# Nanobody substitutions against a FERM domain-containing protein

The site on this FERM domain-containing protein mixes acidic and basic side chains with aromatic and aliphatic ones, spread over strands, loops and a helix. A nanobody must cover the nonpolar patches while accommodating the charges beside them. All structures and binding outcomes here come from prediction rather than experiment.

Target sequence: MTRTETLRVQRYLREKFGNEDFNVKERRPSDGTAEVLLDDEFIGVVYRDEDDGEVSFAFHMTILDMDLPSTS

Starting nanobody: EVQLVESGGGVVQPGGSLRLSCAASGSTSNIQDMAWYRQAPGKQRELVALITNTGFIKSADSVKGRFTISRVNAKDTVYLQMNSLRPEDTALYYCYMDIVRRGSLDDYWGQGTLVTVSS

Modelled complex:
């Protein structure tokens, strides 16, 4: 992902979720992916996808079982 | 501790095929992405192909239709089938995996396996 794409995805997430603490940063080496952090904690990865010339960005969040709150 | 071990590199003629493999050992729960990168002399390391834990695949345009990435989660192993090899595919090929930990994404690199395509 380019730096411009990274900043645009960051703005989208901040607006969509109403939260300015979303940060999106490129991975190294540049590979069309970016990390998503919330309050400086990793929460997921964004993948730039291009299919038939159409660009989209998939956000994958892996939720660890140990991080799930108890229900009681 | 996570260690990645690549194998399958070598010397091959143009038009030939090679299959790279890479197995992870150690604390390997929750591997998110498995990937292959390559670095030719005098060039920056570039992504060749990536496969996510959900089966989404991303490949460099220069290898589409020729290289196929796959993974076997039960073995913590990623493969790269390289067909129709060209001299420009000559590079050191690195295995890459990332693992989701609490609050972080930890990345791991292999030492690399050399692929040489020459007549």
């Amino acid at each position: 992902m380019t730096r411009t794409e990274t900043l645009r995805v960051q703005r989208y997430l901040r607006e969509k979720f109403g939260n300015e603490d979303f940060n999106v940063k490129e991975r190294r080496p540049s590979d069309g992916t970016a990390e998503v952090l919330l309050d400086d904690e990793f929460i997921g990865v964004v993948y730039r996808d291009e299919d038939d010339g159409e660009v989209s960005f998939a956000f994958h969040m892996t939720i660890l079982d140990m991080d799930l709150p108890s229900t009681s | 501790e996570v260690q990645l071990v690549e194998s399958g590199g070598g010397v091959v003629q143009p038009g030939g095929s090679l299959r790279l493999s890479c197995a992870a050992s150690g604390s390997t729960s929750n591997i998110q992405d498995m990937a292959w990168y390559r670095q030719a002399p005098g060039k920056q390391r570039e992504l060749v192909a990536l496969i996510t834990n959900t089966g989404f695949i991303k490949s460099a345009d220069s290898v589409k239709g020729r290289f196929t990435i796959s993974r076997v989660n039960a073995k913590d192993t990623v493969y790269l089938q390289m067909n129709s090899l060209r001299p420009e595919d000559t590079a050191l090929y690195y295995c890459y995996m990332d693992i989701v930990r609490r609050g972080s994404l930890d990345d791991y690199w292999g030492q690399g396996t050399l692929v040489t395509v020459s007549s």

Numbering is sequential along each chain rather than by an antibody scheme. Every substitution is in the binder, and each design is compared with the current lead, initially the starting nanobody.

## The binding loops over the target's strands

Phe56 to Tyr, in CDR2, is predicted to make little difference to binding. Both rings rest against target Tyr47 and Asp49, and the new hydroxyl hydrogen-bonds to Asp49. That bond may only replace one with water. The lead stays as it is.

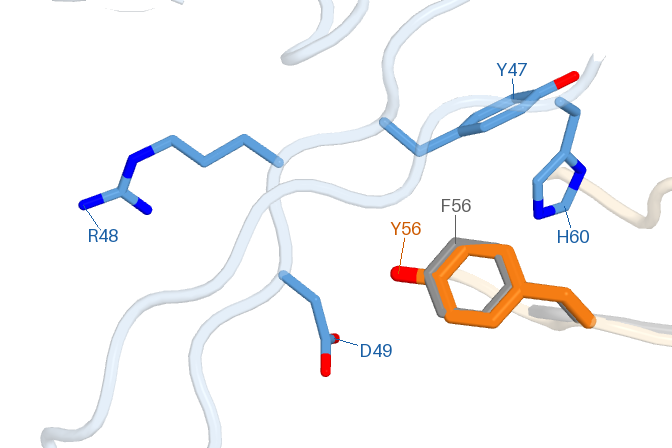
Phe56 to Tyr near target Tyr47, Asp49 and His60, with the old side chain gray, the new one orange and target residues blue. Dashes in these pictures mark polar contacts in a single prediction; the text counts only contacts that most of the models share.

Asp98 to Glu with Val100 to Gly, both in CDR3, greatly destabilizes the modelled complex. In the lead, Asp98 forms a salt bridge with target Arg27, and Val100 sits against target Phe42, Thr62 and Leu64. The new design has no reliable pose. Glycine removes nonpolar contact and loosens the backbone, but neither substitution can be blamed individually.

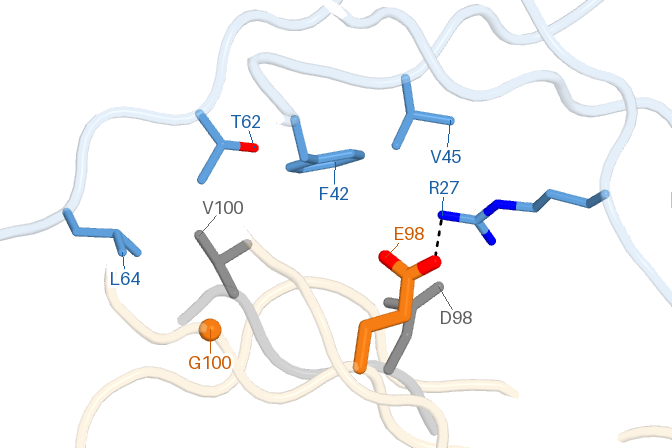
Asp98 to Glu and Val100 to Gly, with target Arg27, Phe42, Thr62 and Leu64.

Phe56 to His is classed as neutral for predicted affinity. Histidine gives up the packing against target Tyr47 and only grazes Asp49, which suggests that this ring contributes little. Phe56 stays.

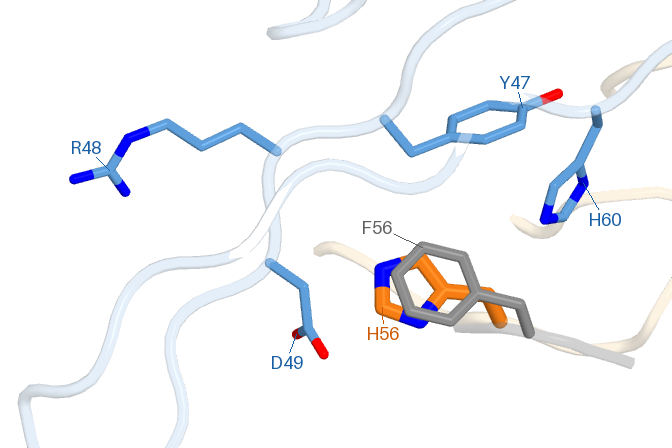
Phe56 to His, with target Tyr47 and Asp49.

The design containing Val100 to Phe is predicted to bind more loosely. Valine's fit against target Phe42, Thr62 and Leu64 gives way to an uncertain pose. The space probably suits a compact branched side chain better than a ring.

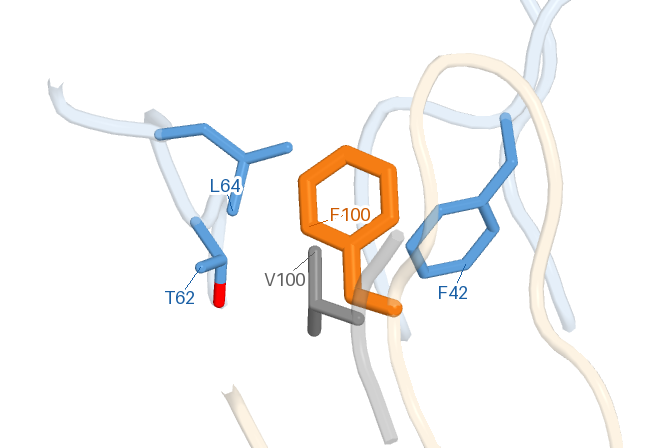
Val100 to Phe, with target Phe42, Thr62 and Leu64.

With Asp33 to Tyr, in CDR1, recognition of the target is expected to deteriorate. Aspartate both hydrogen-bonds to and lies against target Tyr47, whereas the tyrosine design cannot be placed with confidence. The ring may disrupt a close polar fit, and it also removes a charge.

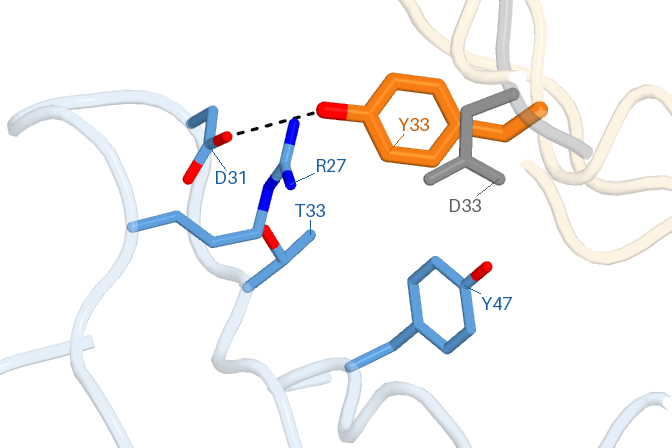
Asp33 to Tyr, with target Arg27, Asp31 and Tyr47.

## CDR3 and the target's charged residues

After Asp107 to Glu, the modelled binder holds the target more tightly than the current lead does. Aspartate scarcely reaches target Arg27, while the longer glutamate approaches target Glu35, a like charge. These contacts do not explain the gain. This design becomes the lead.

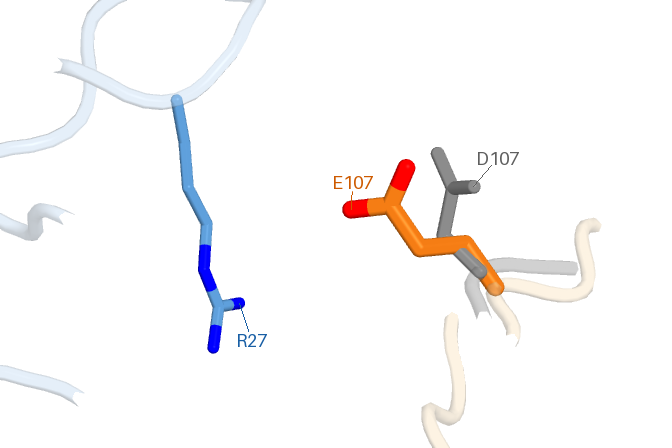
Asp107 to Glu, with target Arg27.

Arg102 to Met is a large loss for predicted binding. Arginine lies along Met66 in the target's helix, hydrogen-bonds to its backbone and forms a salt bridge with Asp67. Methionine offers a long nonpolar chain but can make neither polar interaction, and no dependable pose emerges.

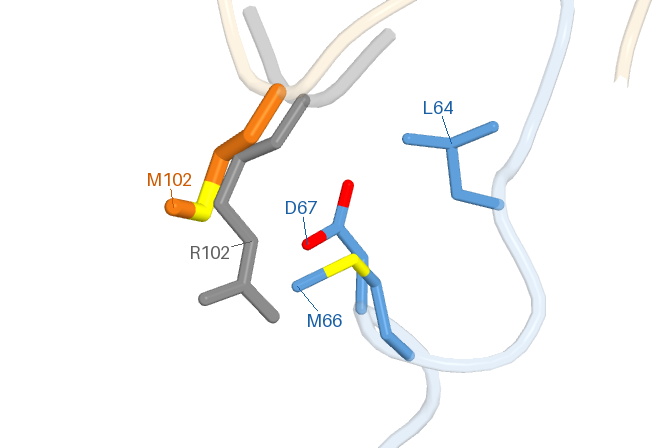
Arg102 to Met, with target Leu64, Met66 and Asp67.

Arg102 to Leu sharply destabilizes the computed complex. The pose is again uncertain, and leucine has no way to reproduce arginine's bonds to target Met66 and Asp67. Nonpolar bulk appears to be a poor replacement here, and Arg102 stays.

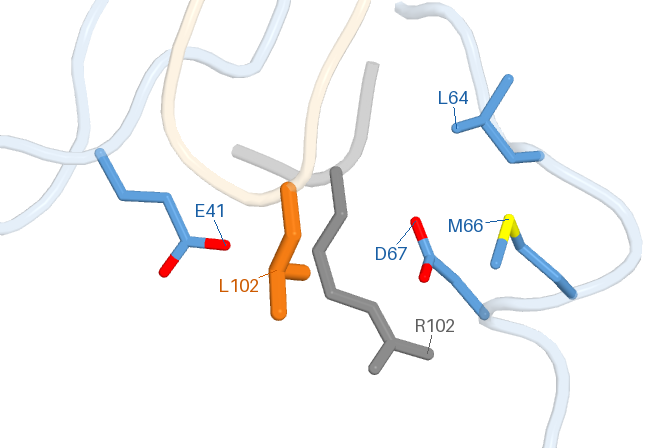
Arg102 to Leu, with target Leu64, Met66 and Asp67.

Asp98 to Arg is predicted to enhance affinity. It trades the salt bridge with target Arg27 for a nearby like charge and a hydrogen bond to target Thr33.

Other contacts shift too. Binder Gln32 now packs against target Val45, binder Asn53 hydrogen-bonds to target Thr62, and binder Phe56 reaches target His60. Binder Glu107 no longer crowds target Glu35. Meanwhile, binder Asp33 loses a salt bridge to target Arg27 present in the preceding lead, and binder Tyr37 leaves target Pro29. The broader resettling plausibly outweighs the local repulsion. Arg98 joins Glu107 in the lead.

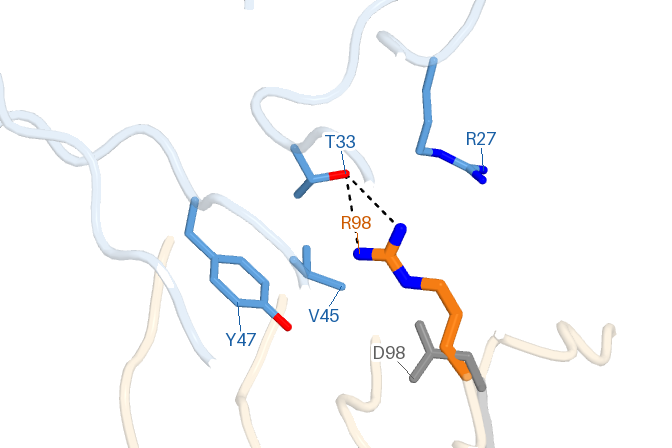
Asp98 to Arg, with target Arg27, Thr33, Val45 and Tyr47.

## Around target Tyr47 and Phe42

The design carrying Phe56 to Tyr on this lead is predicted to bind about as tightly. The hydrogen bond to target Asp49 appears again and packing with Tyr47 and Asp49 persists, but contact with His60 goes. Phe56 is retained.

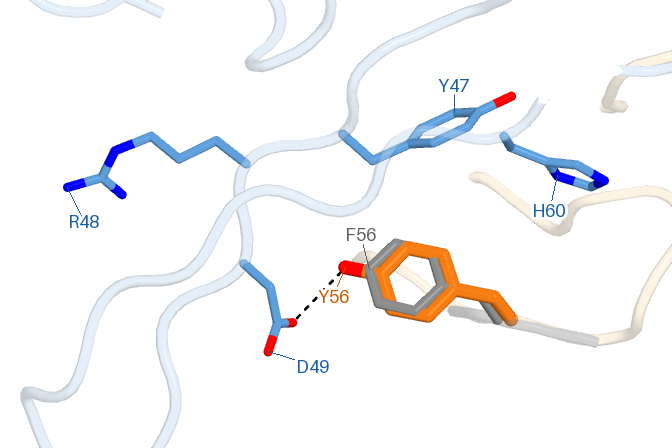
Phe56 to Tyr, with target Tyr47, Asp49 and His60.

With Ser104 to Trp, in CDR3, computed recognition continues essentially unaltered. Both side chains merely brush target Phe42, so the large ring apparently finds little to cover. Binder Gln32 gains a hydrogen bond to the backbone of target His60, without evident benefit. Ser104 stays.

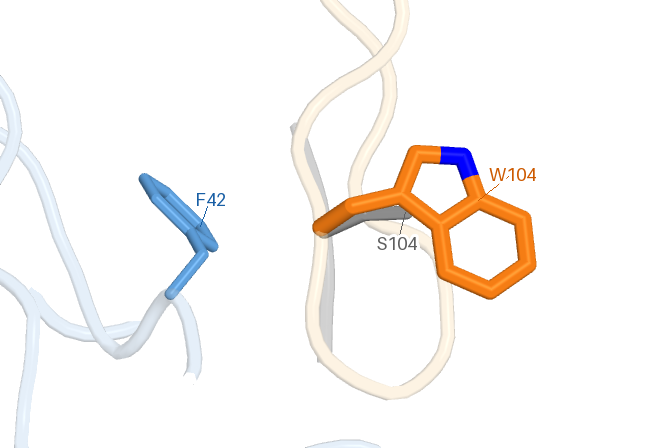
Ser104 to Trp, with target Phe42.

After Asp33 to Asn, the binder's predicted hold is far looser than the current lead's. Aspartate's hydrogen bond and packing with target Tyr47 disappear, and asparagine makes no lasting contact. Binder Leu50 shifts from target Tyr47 to Asp31, and binder Tyr37 loses its contacts with Asp31. Binder Thr54 newly meets target His60, and binder Lys58 meets target Asp31. Since asparagine is nearly the same size, the carboxylate itself seems to matter, consistent with the tyrosine result.

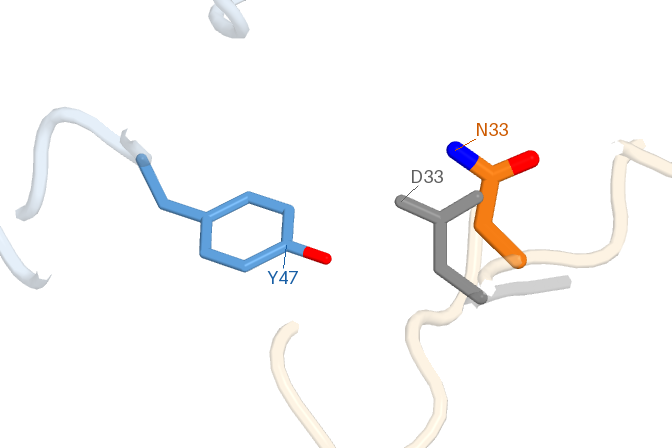
Asp33 to Asn, with target Tyr47.

Gly103 to Ala, in CDR3, leaves predicted binding much the same. The backbone hydrogen bond to target Phe42 survives, and the added methyl group touches target Glu41. A small side chain seems tolerated but unrewarded, and the lead keeps glycine.

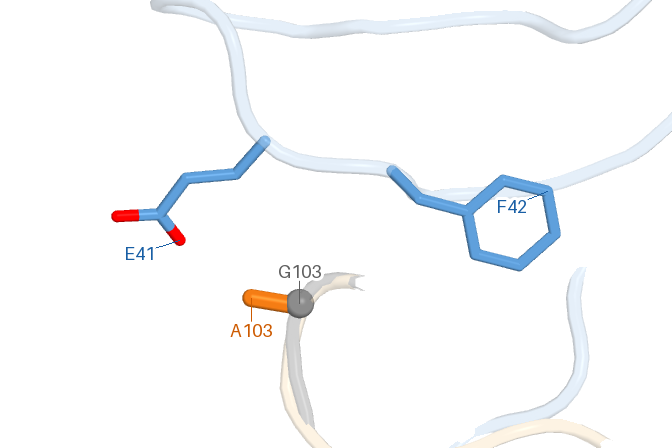
Gly103 to Ala, with target Glu41 and Phe42.

Gln32 to Lys, in CDR1, with Gly103 to Leu strongly destabilizes the predicted complex. In the lead, Gln32 packs against target Val45 and hydrogen-bonds to Tyr47 and Thr62, while Gly103 pairs with the backbone of target Phe42. Neither new residue can be placed reliably. Lysine cannot accept hydrogen bonds as glutamine does, and leucine adds bulk, but their effects are not separated.

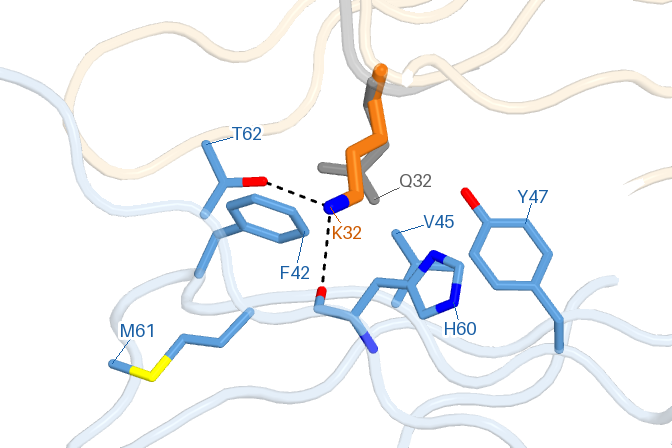
Gln32 to Lys, with target Val45, Tyr47, His60 and Thr62.

## The CDR3 stem and neighboring contacts

Tyr96 to Arg with Leu105 to Met is classed as enhancing predicted affinity. Tyrosine's hydrogen bond to target Arg27 is replaced by a salt bridge to target Asp31, although Arg96 sits near Arg27's like charge. Methionine keeps leucine's packing on target Glu35 and Phe42 and extends to Val45, perhaps through its longer, flexible chain. Binder Gln32 also gains a hydrogen bond to the backbone of target His60. Either substitution could account for the gain, and both enter the lead.

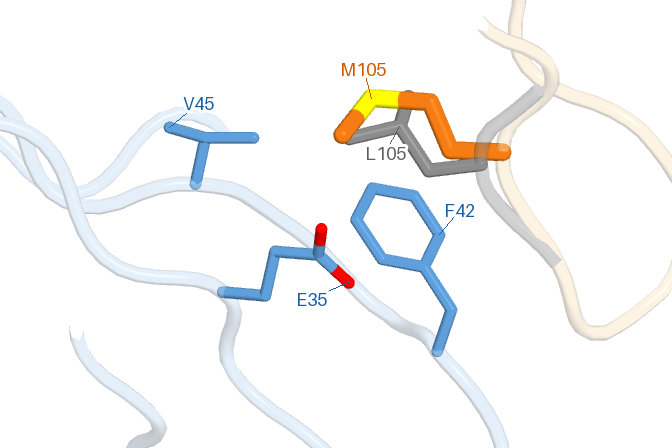
Leu105 to Met, with target Glu35, Phe42 and Val45.

The design containing Gln32 to Leu binds more loosely in the prediction. Leucine keeps the packing on target Val45 but cannot hydrogen-bond to Tyr47, Thr62 or the His60 backbone. Binder Asn53 also loses its bond to target Thr62. The amide appears to organize this polar network, and Gln32 stays.

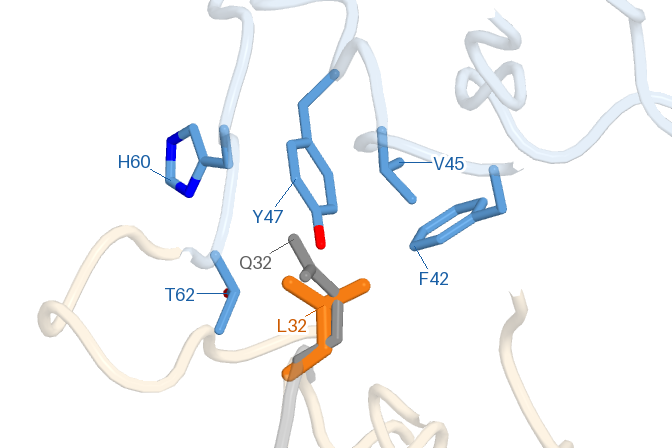
Gln32 to Leu, with target Val45, Tyr47, His60 and Thr62.

With Arg98 to Glu and Met105 to Pro, recognition is expected to worsen. Glu98 and binder Asp33 form salt bridges with target Arg27, but Glu98 loses the bond to target Thr33 and approaches target Glu35. Binder Arg96 and Glu107 lose the salt bridges they make in the lead, to target Asp31 and Arg27 respectively. Proline keeps only the contact with target Phe42. Rearranged charges or reduced packing could be responsible, and the lead is unchanged.

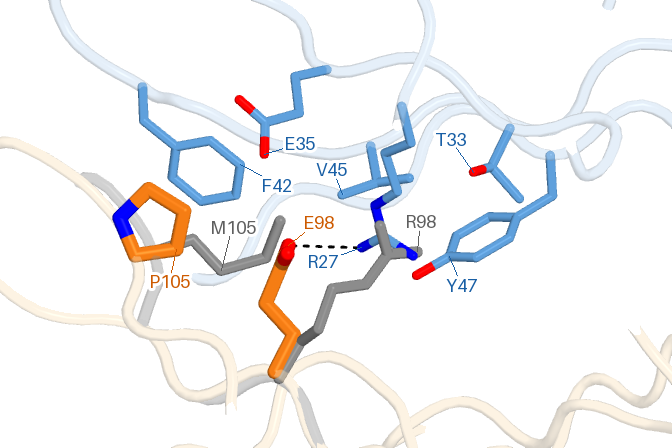
Arg98 to Glu and Met105 to Pro, with target Arg27, Thr33, Glu35, Phe42 and Val45.

After Arg102 to Gly with Gly103 to Leu, the modelled hold is looser than the current lead's. Gly102 only skims target Phe42, Leu64 and Asp67, forfeiting arginine's bonds to Met66 and Asp67. Leu103 keeps the backbone bond to target Phe42 and touches Glu41. Losing arginine is the likely cost, though it is not isolated here. The contacts do not explain why the drop is smaller than with methionine or leucine at 102 in an earlier lead.

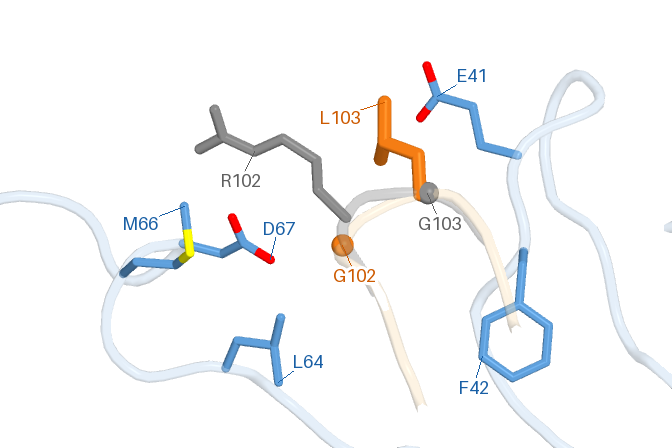
Arg102 to Gly and Gly103 to Leu, with target Glu41, Phe42, Met66 and Asp67.

## What the target wants from a binder

The best design carries Tyr96 to Arg, Asp98 to Arg, Leu105 to Met and Asp107 to Glu. It is predicted to bind far better than the starting nanobody, with a confidently modelled interface.

Best sequence: EVQLVESGGGVVQPGGSLRLSCAASGSTSNIQDMAWYRQAPGKQRELVALITNTGFIKSADSVKGRFTISRVNAKDTVYLQMNSLRPEDTALYYCRMRIVRRGSMDEYWGQGTLVTVSS

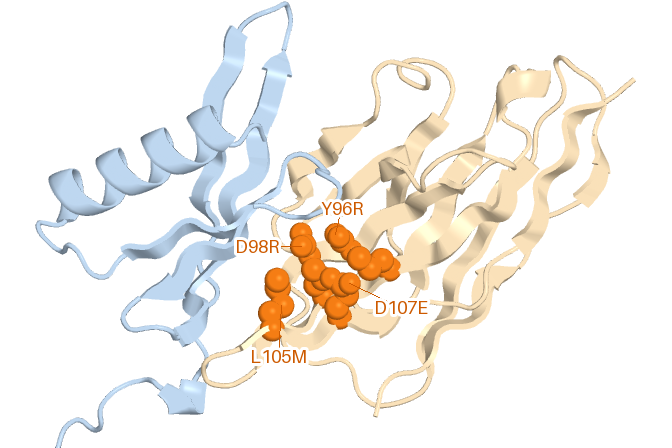
The whole final complex, with the target pale blue, the binder pale orange and side chains that differ from the start as orange spheres.

The predictions favor specific polar groups at three binder positions: Asp33 against target Tyr47, the Gln32 amide among target Tyr47, His60 and Thr62, and Arg102 against target Met66 and Asp67. They also favor compact Val100 on the patch formed by target Phe42, Thr62 and Leu64, with the backbone of binder residue 103 paired to Phe42.

In the CDR3 stem, the preferred arrangement has Arg98 reaching target Thr33 and Glu107 pairing with target Arg27. Arg96 beside target Asp31 and Met105 over target Phe42 and Val45 are supported only as a pair. The whole charge network appears to matter more than any single salt bridge to Arg27.

The predictions argue against neutralizing Asp33, putting nonpolar residues at 32 or 102, and placing an aromatic ring at 100. Tyrosine or histidine at 56, alanine at 103 and tryptophan at 104 are tolerated but bring no predicted gain.